Mutating a minibinder against a Burkholderiales ferritin-like domain-containing protein

Target sequence: MAAENQAVRRRQVYAGYQGKENPTEKDRIVHFMQMYRSTEHFNATFILPWIEVSPSEAVRGGLRIVQAREGVHARMMRERLRELGETTFVDVSEERKATQIPFFASPVRSDLEKMDMLVHIFDDLDDFFEPLTTLIDTIKEDLQTREMLRTILEDEYATVKWFLFIHKELSSGSV

Starting binder sequence: MLPKSFKKIIRENVERFKELLEKFAKEYGNPDLLELVKYEKETLVEVIDEKIKERGFDSYYAYYISEIIYVLLV

In silico complex, binder last:
Amino acid sequence: MAAENQAVRRRQVYAGYQGKENPTEKDRIVHFMQMYRSTEHFNATFILPWIEVSPSEAVRGGLRIVQAREGVHARMMRERLRELGETTFVDVSEERKATQIPFFASPVRSDLEKMDMLVHIFDDLDDFFEPLTTLIDTIKEDLQTREMLRTILEDEYATVKWFLFIHKELSSGSV
Amino acid sequence: MLPKSFKKIIRENVERFKELLEKFAKEYGNPDLLELVKYEKETLVEVIDEKIKERGFDSYYAYYISEIIYVLLV
Repeated sequence: MAAENQAVRRRQVYAGYQGKENPTEKDRIVHFMQMYRSTEHFNATFILPWIEVSPSEAVRGGLRIVQAREGVHARMMRERLRELGETTFVDVSEERKATQIPFFASPVRSDLEKMDMLVHIFDDLDDFFEPLTTLIDTIKEDLQTREMLRTILEDEYATVKWFLFIHKELSSGSV
Repeated sequence: MLPKSFKKIIRENVERFKELLEKFAKEYGNPDLLELVKYEKETLVEVIDEKIKERGFDSYYAYYISEIIYVLLV
């Protein structure tokens, strides 16, 4: 039921964007934020059970902040999307939920194993965030959204730098 | 452009990546994703980059590729 509704909503969002020959700035913003919000919302979801099973006070402490940031970002993007006319919101795929939640929620996988997986994708931060920085740089009219995204980007860098830091500490046995 | 890390993940997991392409294309009715199955390991990532350049980073195409990558990480 919920998964089928999300598949329908996802197709609705794609049809709205894909059907346009000359997408407007608003179209580009809405499409990007639908995707980005879905990921931030999901991140806030899978981090909760990770906090519950982590044996490290340092990891638990940092994850609490990361979880809160992801949740606030998702809520703010949802509210902005509503102001821009959206009434439905995309969620991440059922496949992603089925694979990532059990991995991070597992009490038999260490914090180091979980951090290893995450830092694998952050080899080059500027490269990783290029889609977001590109969108921000091309926004000329919706300055409110541009400033929201700039602030979110700053938070994203801080979050990833903490992941890289704690991964290094876990790898050396310091935490 | 796909992040370099995503490109590495695809190259290391080509068969699994193609299986997920088929699953996502069927579920979401997007035949463009199925076209990627035919490309060889050595050219697949380059074709994906070209298609993302054509459609932009804010396209549904880039979104589906990202979703598959996050599944492959686990």

All structures and binding effects here are computed predictions, not experimental measurements.

1. Does P3->G + Y60->W in the binder sacrifice predicted binding strength? Yes, strength is sacrificed relative to the starting design, which remains the reference. Glycine gives up the proline's packing against target F128, and neighbouring binder K4 and S5 lose their hydrogen bonds to target D127 and I121, with S5 turning to target D123. In helix 4, W60 adds contact with target H31 but lacks the tyrosine's hydrogen bond to target Q18. A floppier N-terminal loop may be responsible, though either mutation could contribute.

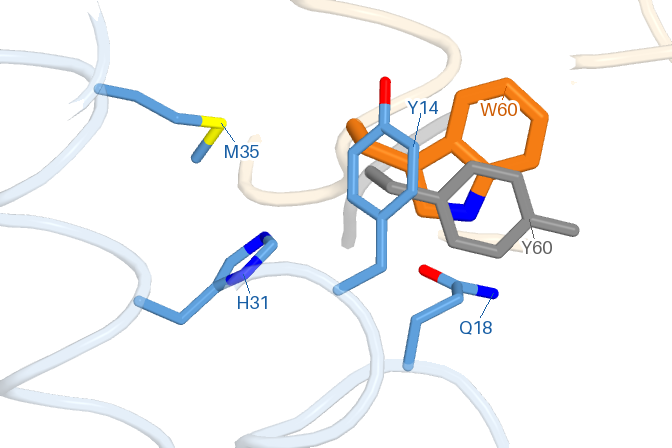
Y60->W, with the old side chain in gray, the new one in orange, and target Y14, Q18, H31 and M35 in blue. Each close-up shows one of several predicted models, with close polar atoms joined by dashes; some don't hold up in repeat predictions, and the text doesn't count them.

2. Is I9->M + R16->K predicted to favour or disfavour binding? It does neither, and the reference stands. Both helix 1 positions are peripheral: I9 grazes target H120 and I121, while M9 grazes only I121, and K16 drops the arginine's faint contact with target E95. Conservative changes seem tolerable here, even though binder D58 also loses its backbone hydrogen bond to target H31.

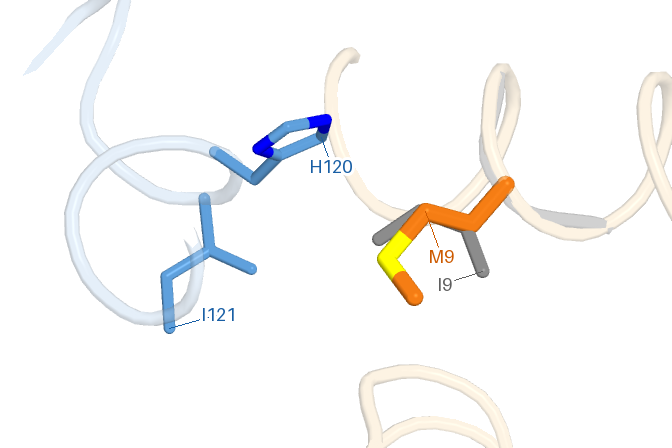
I9->M beside target H120 and I121.

3. How is the computed favourability of binding affected by E27->K + R55->K + Y63->F? It goes up, and this design becomes the reference. In helix 1, E27 only brushes target R11, whereas K27 forms a salt bridge with target E95. Position 55, in helix 3, stays marginal. In helix 4, F63 keeps the packing against target M35 and V90, but loses contact with Y14 and the hydrogen bond to S38. Placing a positive charge by the target's glutamate plausibly helps, but the binder also shifts, and no mutation is tested alone.

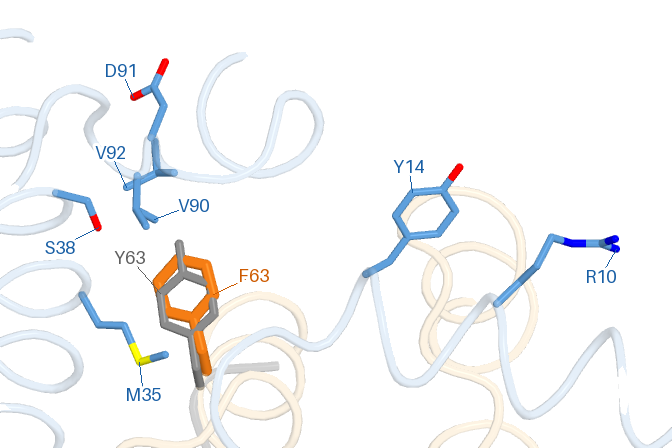
Y63->F among target Y14, M35, S38 and V90.

4. Does E67->D + V71->T + V74->P confer improved recognition of the target? No, predicted recognition worsens greatly, and the design cannot be placed reliably on the target. In the reference, E67 of helix 4 hydrogen-bonds to target S93 and forms a salt bridge with R96. Binder V71 rests against target E95 and R96, and the terminal V74 against target T99, Q100, F103 and M117. Aspartate's shorter reach, threonine's polarity and proline's constrained backbone could each disturb this stretch.

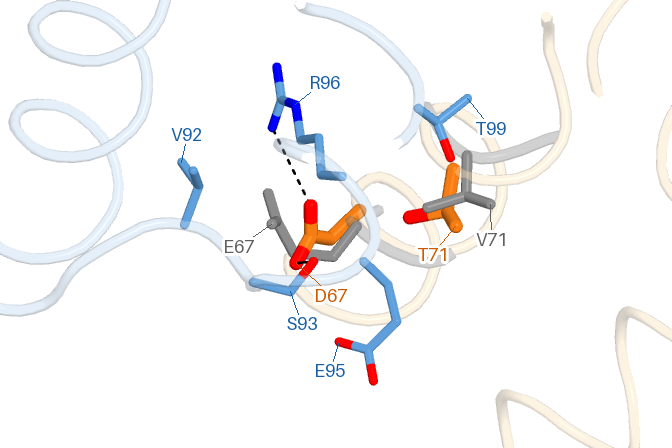
E67->D + V71->T near target V92, S93, E95, R96 and T99.

5. Does F24->L + F63->M leave predicted binding intact? No, it impairs binding. In helix 1, L24 still touches target E95 but no longer S93, while M63 keeps target M35 and loses V90. The binder shifts, and its K23 loses a salt bridge to target E95. The broad aromatic rings probably cover these surfaces better than their aliphatic replacements do.

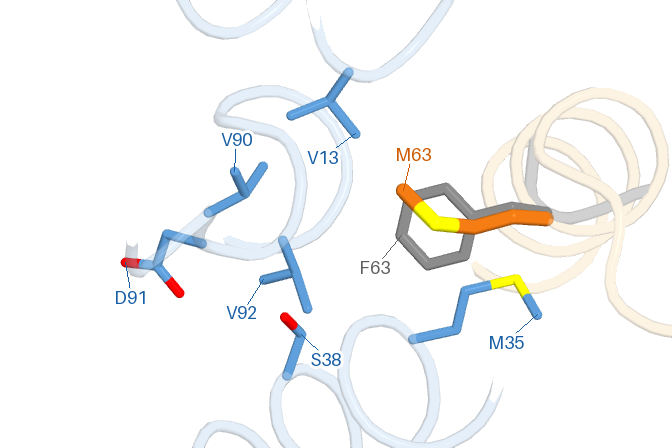
F63->M beside target M35, S38 and V90.

6. Is D58->Y + E67->I + V74->S expected to favour or disfavour binding? It strongly disfavours binding. No dependable arrangement of the complex emerges, so only the old contacts offer clues. Isoleucine cannot supply the side-chain bonds that E67 makes with target S93 and R96, and serine offers little to nonpolar target F103 and M117. Tyrosine also adds bulk where the loop residue D58 meets target Y17, H31 and F32.

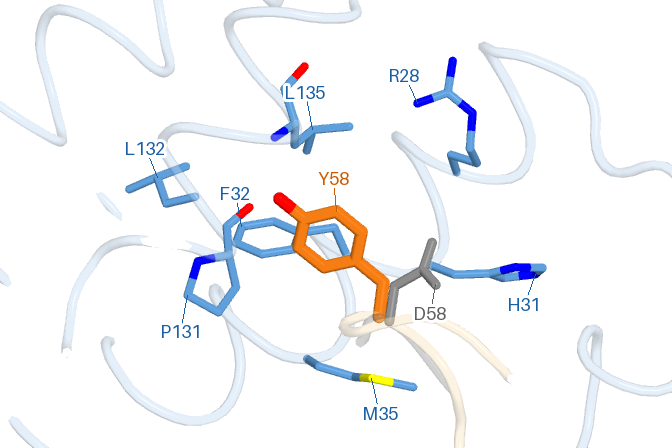
D58->Y overlaid on the reference pose, near target R28, H31, F32 and M35.

7. How does F24->S + E67->S + Y70->K affect the predicted favourability of binding? It goes down sharply, leaving the binder's placement uncertain. The mutations remove the ring of F24 from target S93 and E95, and that of Y70, in helix 4, from target R96 and I121. They also take away the acidic partner of target R96 and put a lysine nearby, so both lost packing and charge repulsion may contribute.

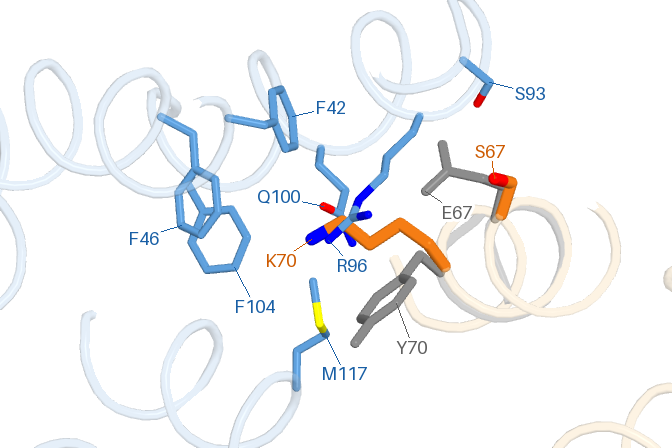
E67->S + Y70->K overlaid on the reference pose, near target S93, R96, Q100 and M117.

8. Does Y60->P + E67->D + V74->A improve predicted recognition of the target? No, recognition worsens. As the binder shifts, position 60 exchanges target A15, G16, M35 and V90 for Y14, Y17 and H31. D67 retains the bonds to target S93 and R96 and adds a salt bridge to R10, while A74 falls short of target F103 and M117. Lost hydrophobic contact, a proline in a helix, or the adjustment to a shorter acid could explain the decline.

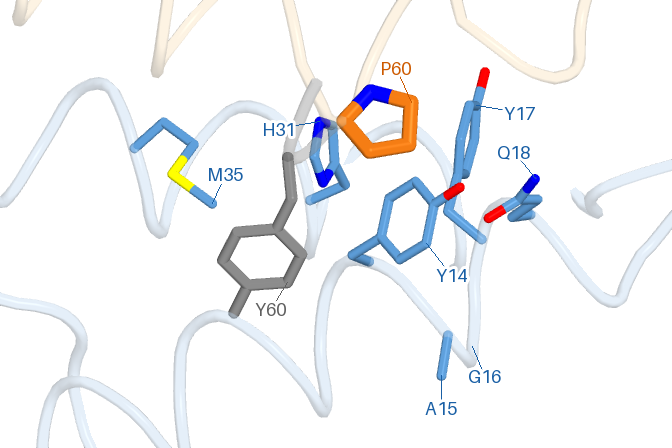
Y60->P beside target Y14, A15, G16, Y17 and H31.

9. Does L73->E + V74->F leave modelled binding intact? No, binding is impaired. At the end of helix 4, E73 touches target M117 and I121 as leucine does, but brings a charge against these nonpolar side chains. F74 gains target F104 and loses T99, and in the shifted complex binder Y70 loses its backbone hydrogen bond to target Q100. Either the charge or the extra bulk may be costly.

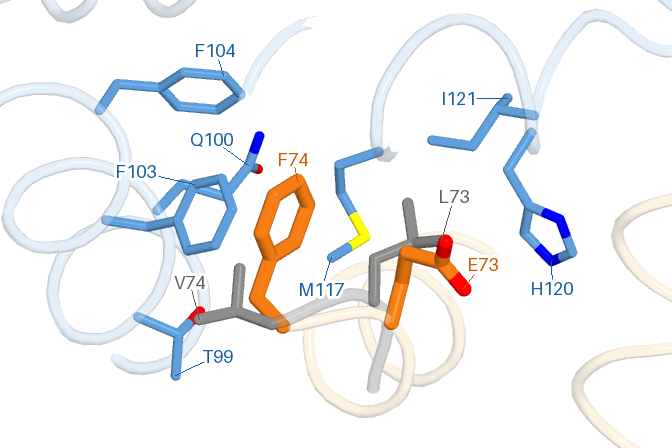
L73->E + V74->F among target Q100, F103, F104, M117 and I121.

10. Does F57->W + Y60->V + E67->D sacrifice computed binding strength? Yes, strength is lost. The binder moves, with loop position 57 passing from target F32 to P131. V60 touches only target Y14, in place of the tyrosine's wider patch. D67 again bonds to target S93 and R96, but binder Y70 loses its hydrogen bond to target Q100. Perhaps the shorter acid keeps its partners at some cost to the surrounding fit, although the other mutations could equally be responsible.

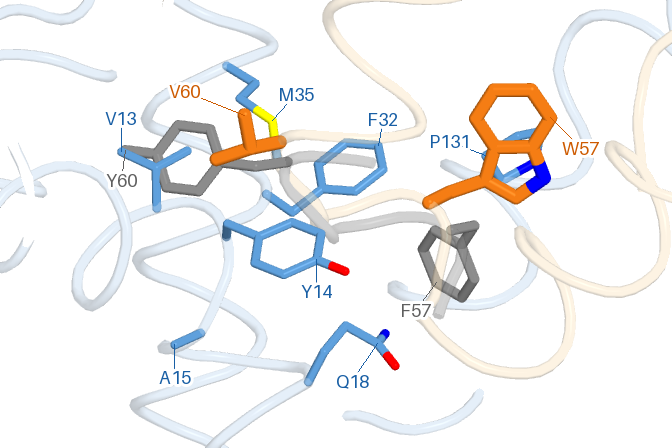
F57->W + Y60->V near target Y14, F32, M35 and P131.

11. Is Y60->K + L73->A predicted to favour or disfavour binding? It favours binding, and this design becomes the reference. Y60 lies against target A15, G16, M35 and V90, whereas K60 merely skims G16 and M35. A73 keeps target I121 but lets go of M117, and binder K4 loses a salt bridge to target D124. These losses do not explain the improvement. The binder does shift, so it may settle more comfortably without one or both of the old side chains.

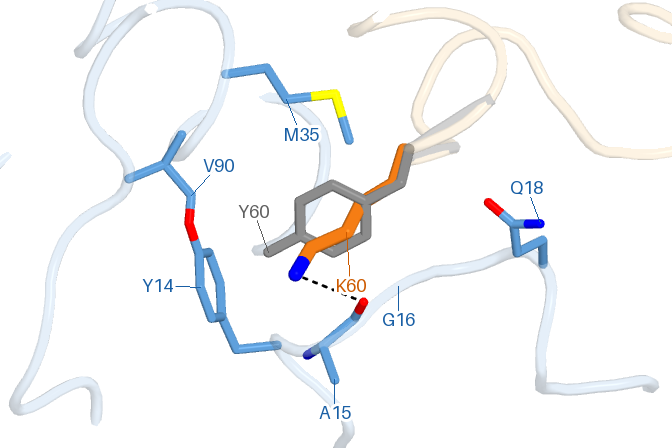
Y60->K beside target A15, G16, M35 and V90.

12. How is the modelled favourability of binding affected by F6->Y + D58->F + E67->D? It goes down steeply. In helix 1, F6 nestles against target I121 and F128, but Y6 makes no lasting contact. Nearby, in the shifted complex, binder P3 leaves target F128 and binder S5 loses its hold on target I121. F58 trades target Y17 for R28, and D67 keeps its bonds to target S93 and R96. The added hydroxyl at position 6 may suit the hydrophobic patch poorly, though its effect is not isolated.

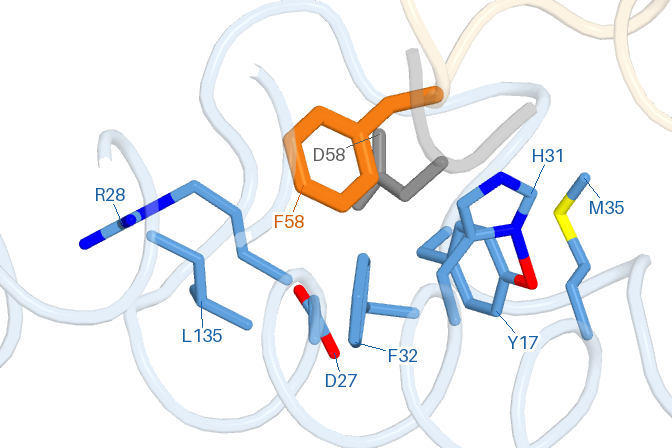
D58->F among target Y17, R28, H31 and F32.

13. Does E67->L + Y70->W + V71->I confer better predicted recognition? No, recognition is far worse, and no trustworthy bound arrangement is found. All these positions contact target R96 in the reference. Leucine cannot reproduce the glutamate's salt bridge to it or the hydrogen bonds to target S93, while the larger W70 and I71 may crowd the same site.

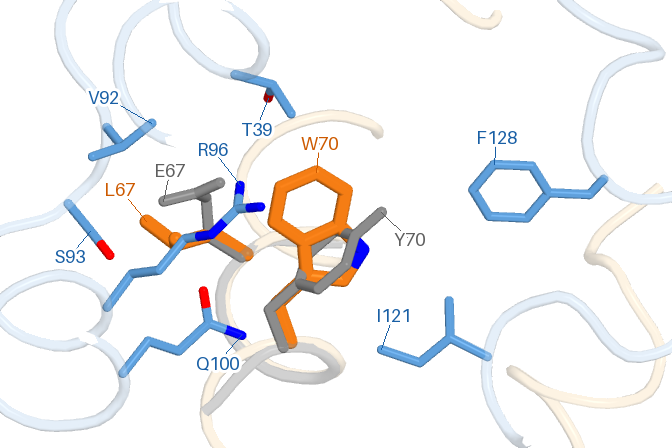
E67->L + Y70->W overlaid on the reference pose, near target S93, R96, Q100 and I121.

14. Does K4->S + D58->E + Y61->F leave predicted binding intact? Yes, it is essentially untouched, and the reference is retained. Position 4 hydrogen-bonds to target D127 through the backbone, which serine does too. E58 keeps the negative charge and the packing against target H31 and F32, exchanging Y17 for R28. Position 61, in helix 4, has no consistent target contact with either ring. The tolerance probably reflects how little the interface changes.

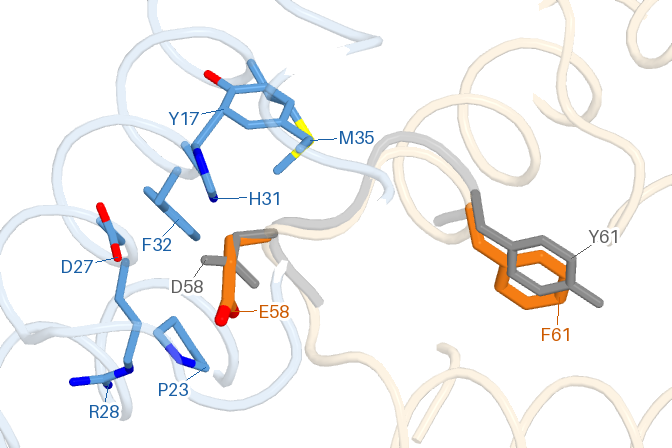
D58->E + Y61->F with target Y17, R28, H31 and F32.

15. Does I9->T + E67->K sacrifice expected binding strength? Yes, a great deal, and the binder has no reliable position on the target. I9 only brushes target I121, whereas lysine at 67 replaces the partner of target R96 with a like charge. The reversal is the likelier cause, given the other designs lacking an acid here, although threonine might also unsettle helix 1.

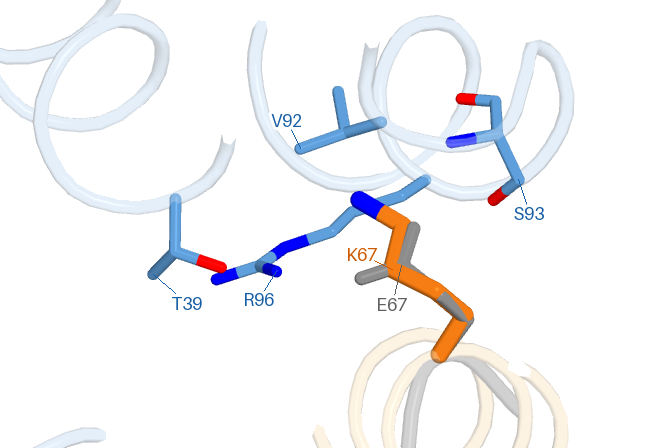
E67->K overlaid on the reference pose, near target T39, V92, S93 and R96.

The best overall is design 11, which carries E27->K + R55->K + Y60->K + Y63->F + L73->A. It is predicted to bind far better than the starting design, with a confidently modelled interface.

Final binder sequence: MLPKSFKKIIRENVERFKELLEKFAKKYGNPDLLELVKYEKETLVEVIDEKIKEKGFDSKYAFYISEIIYVLAV

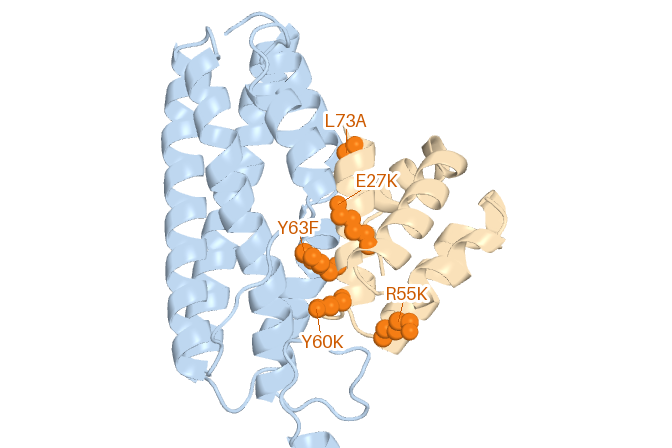
The final complex, with the target in pale blue, the binder in pale orange, and side chains that differ from the start as orange spheres.

The predictions most consistently favour glutamate at binder position 67, bonding to target S93 and R96. Every design with aspartate there does worse, and every design with no acid there does far worse, although all carry other mutations too. Around this site, the favoured binder packs F24, Y70 and V71 along the target's S93, E95 and R96, and offers target E95 the positive charges of K23 and K27 and a hydrogen bond from Y28.

Elsewhere, the predictions favour nonpolar side chains of suitable size: binder F6 against target I121 and F128, F63 against target M35 and V90, and V74 against target Q100 and F103. More contact is not always better, since binder K60 and A73 together improve predicted binding while touching less. As far as combined mutations can show, the binder changes to avoid are shortening, neutralising or reversing the acid at 67, removing the rings at 24 and 63, putting polar groups at 6 or 73, and moving away from valine's size and shape at 74.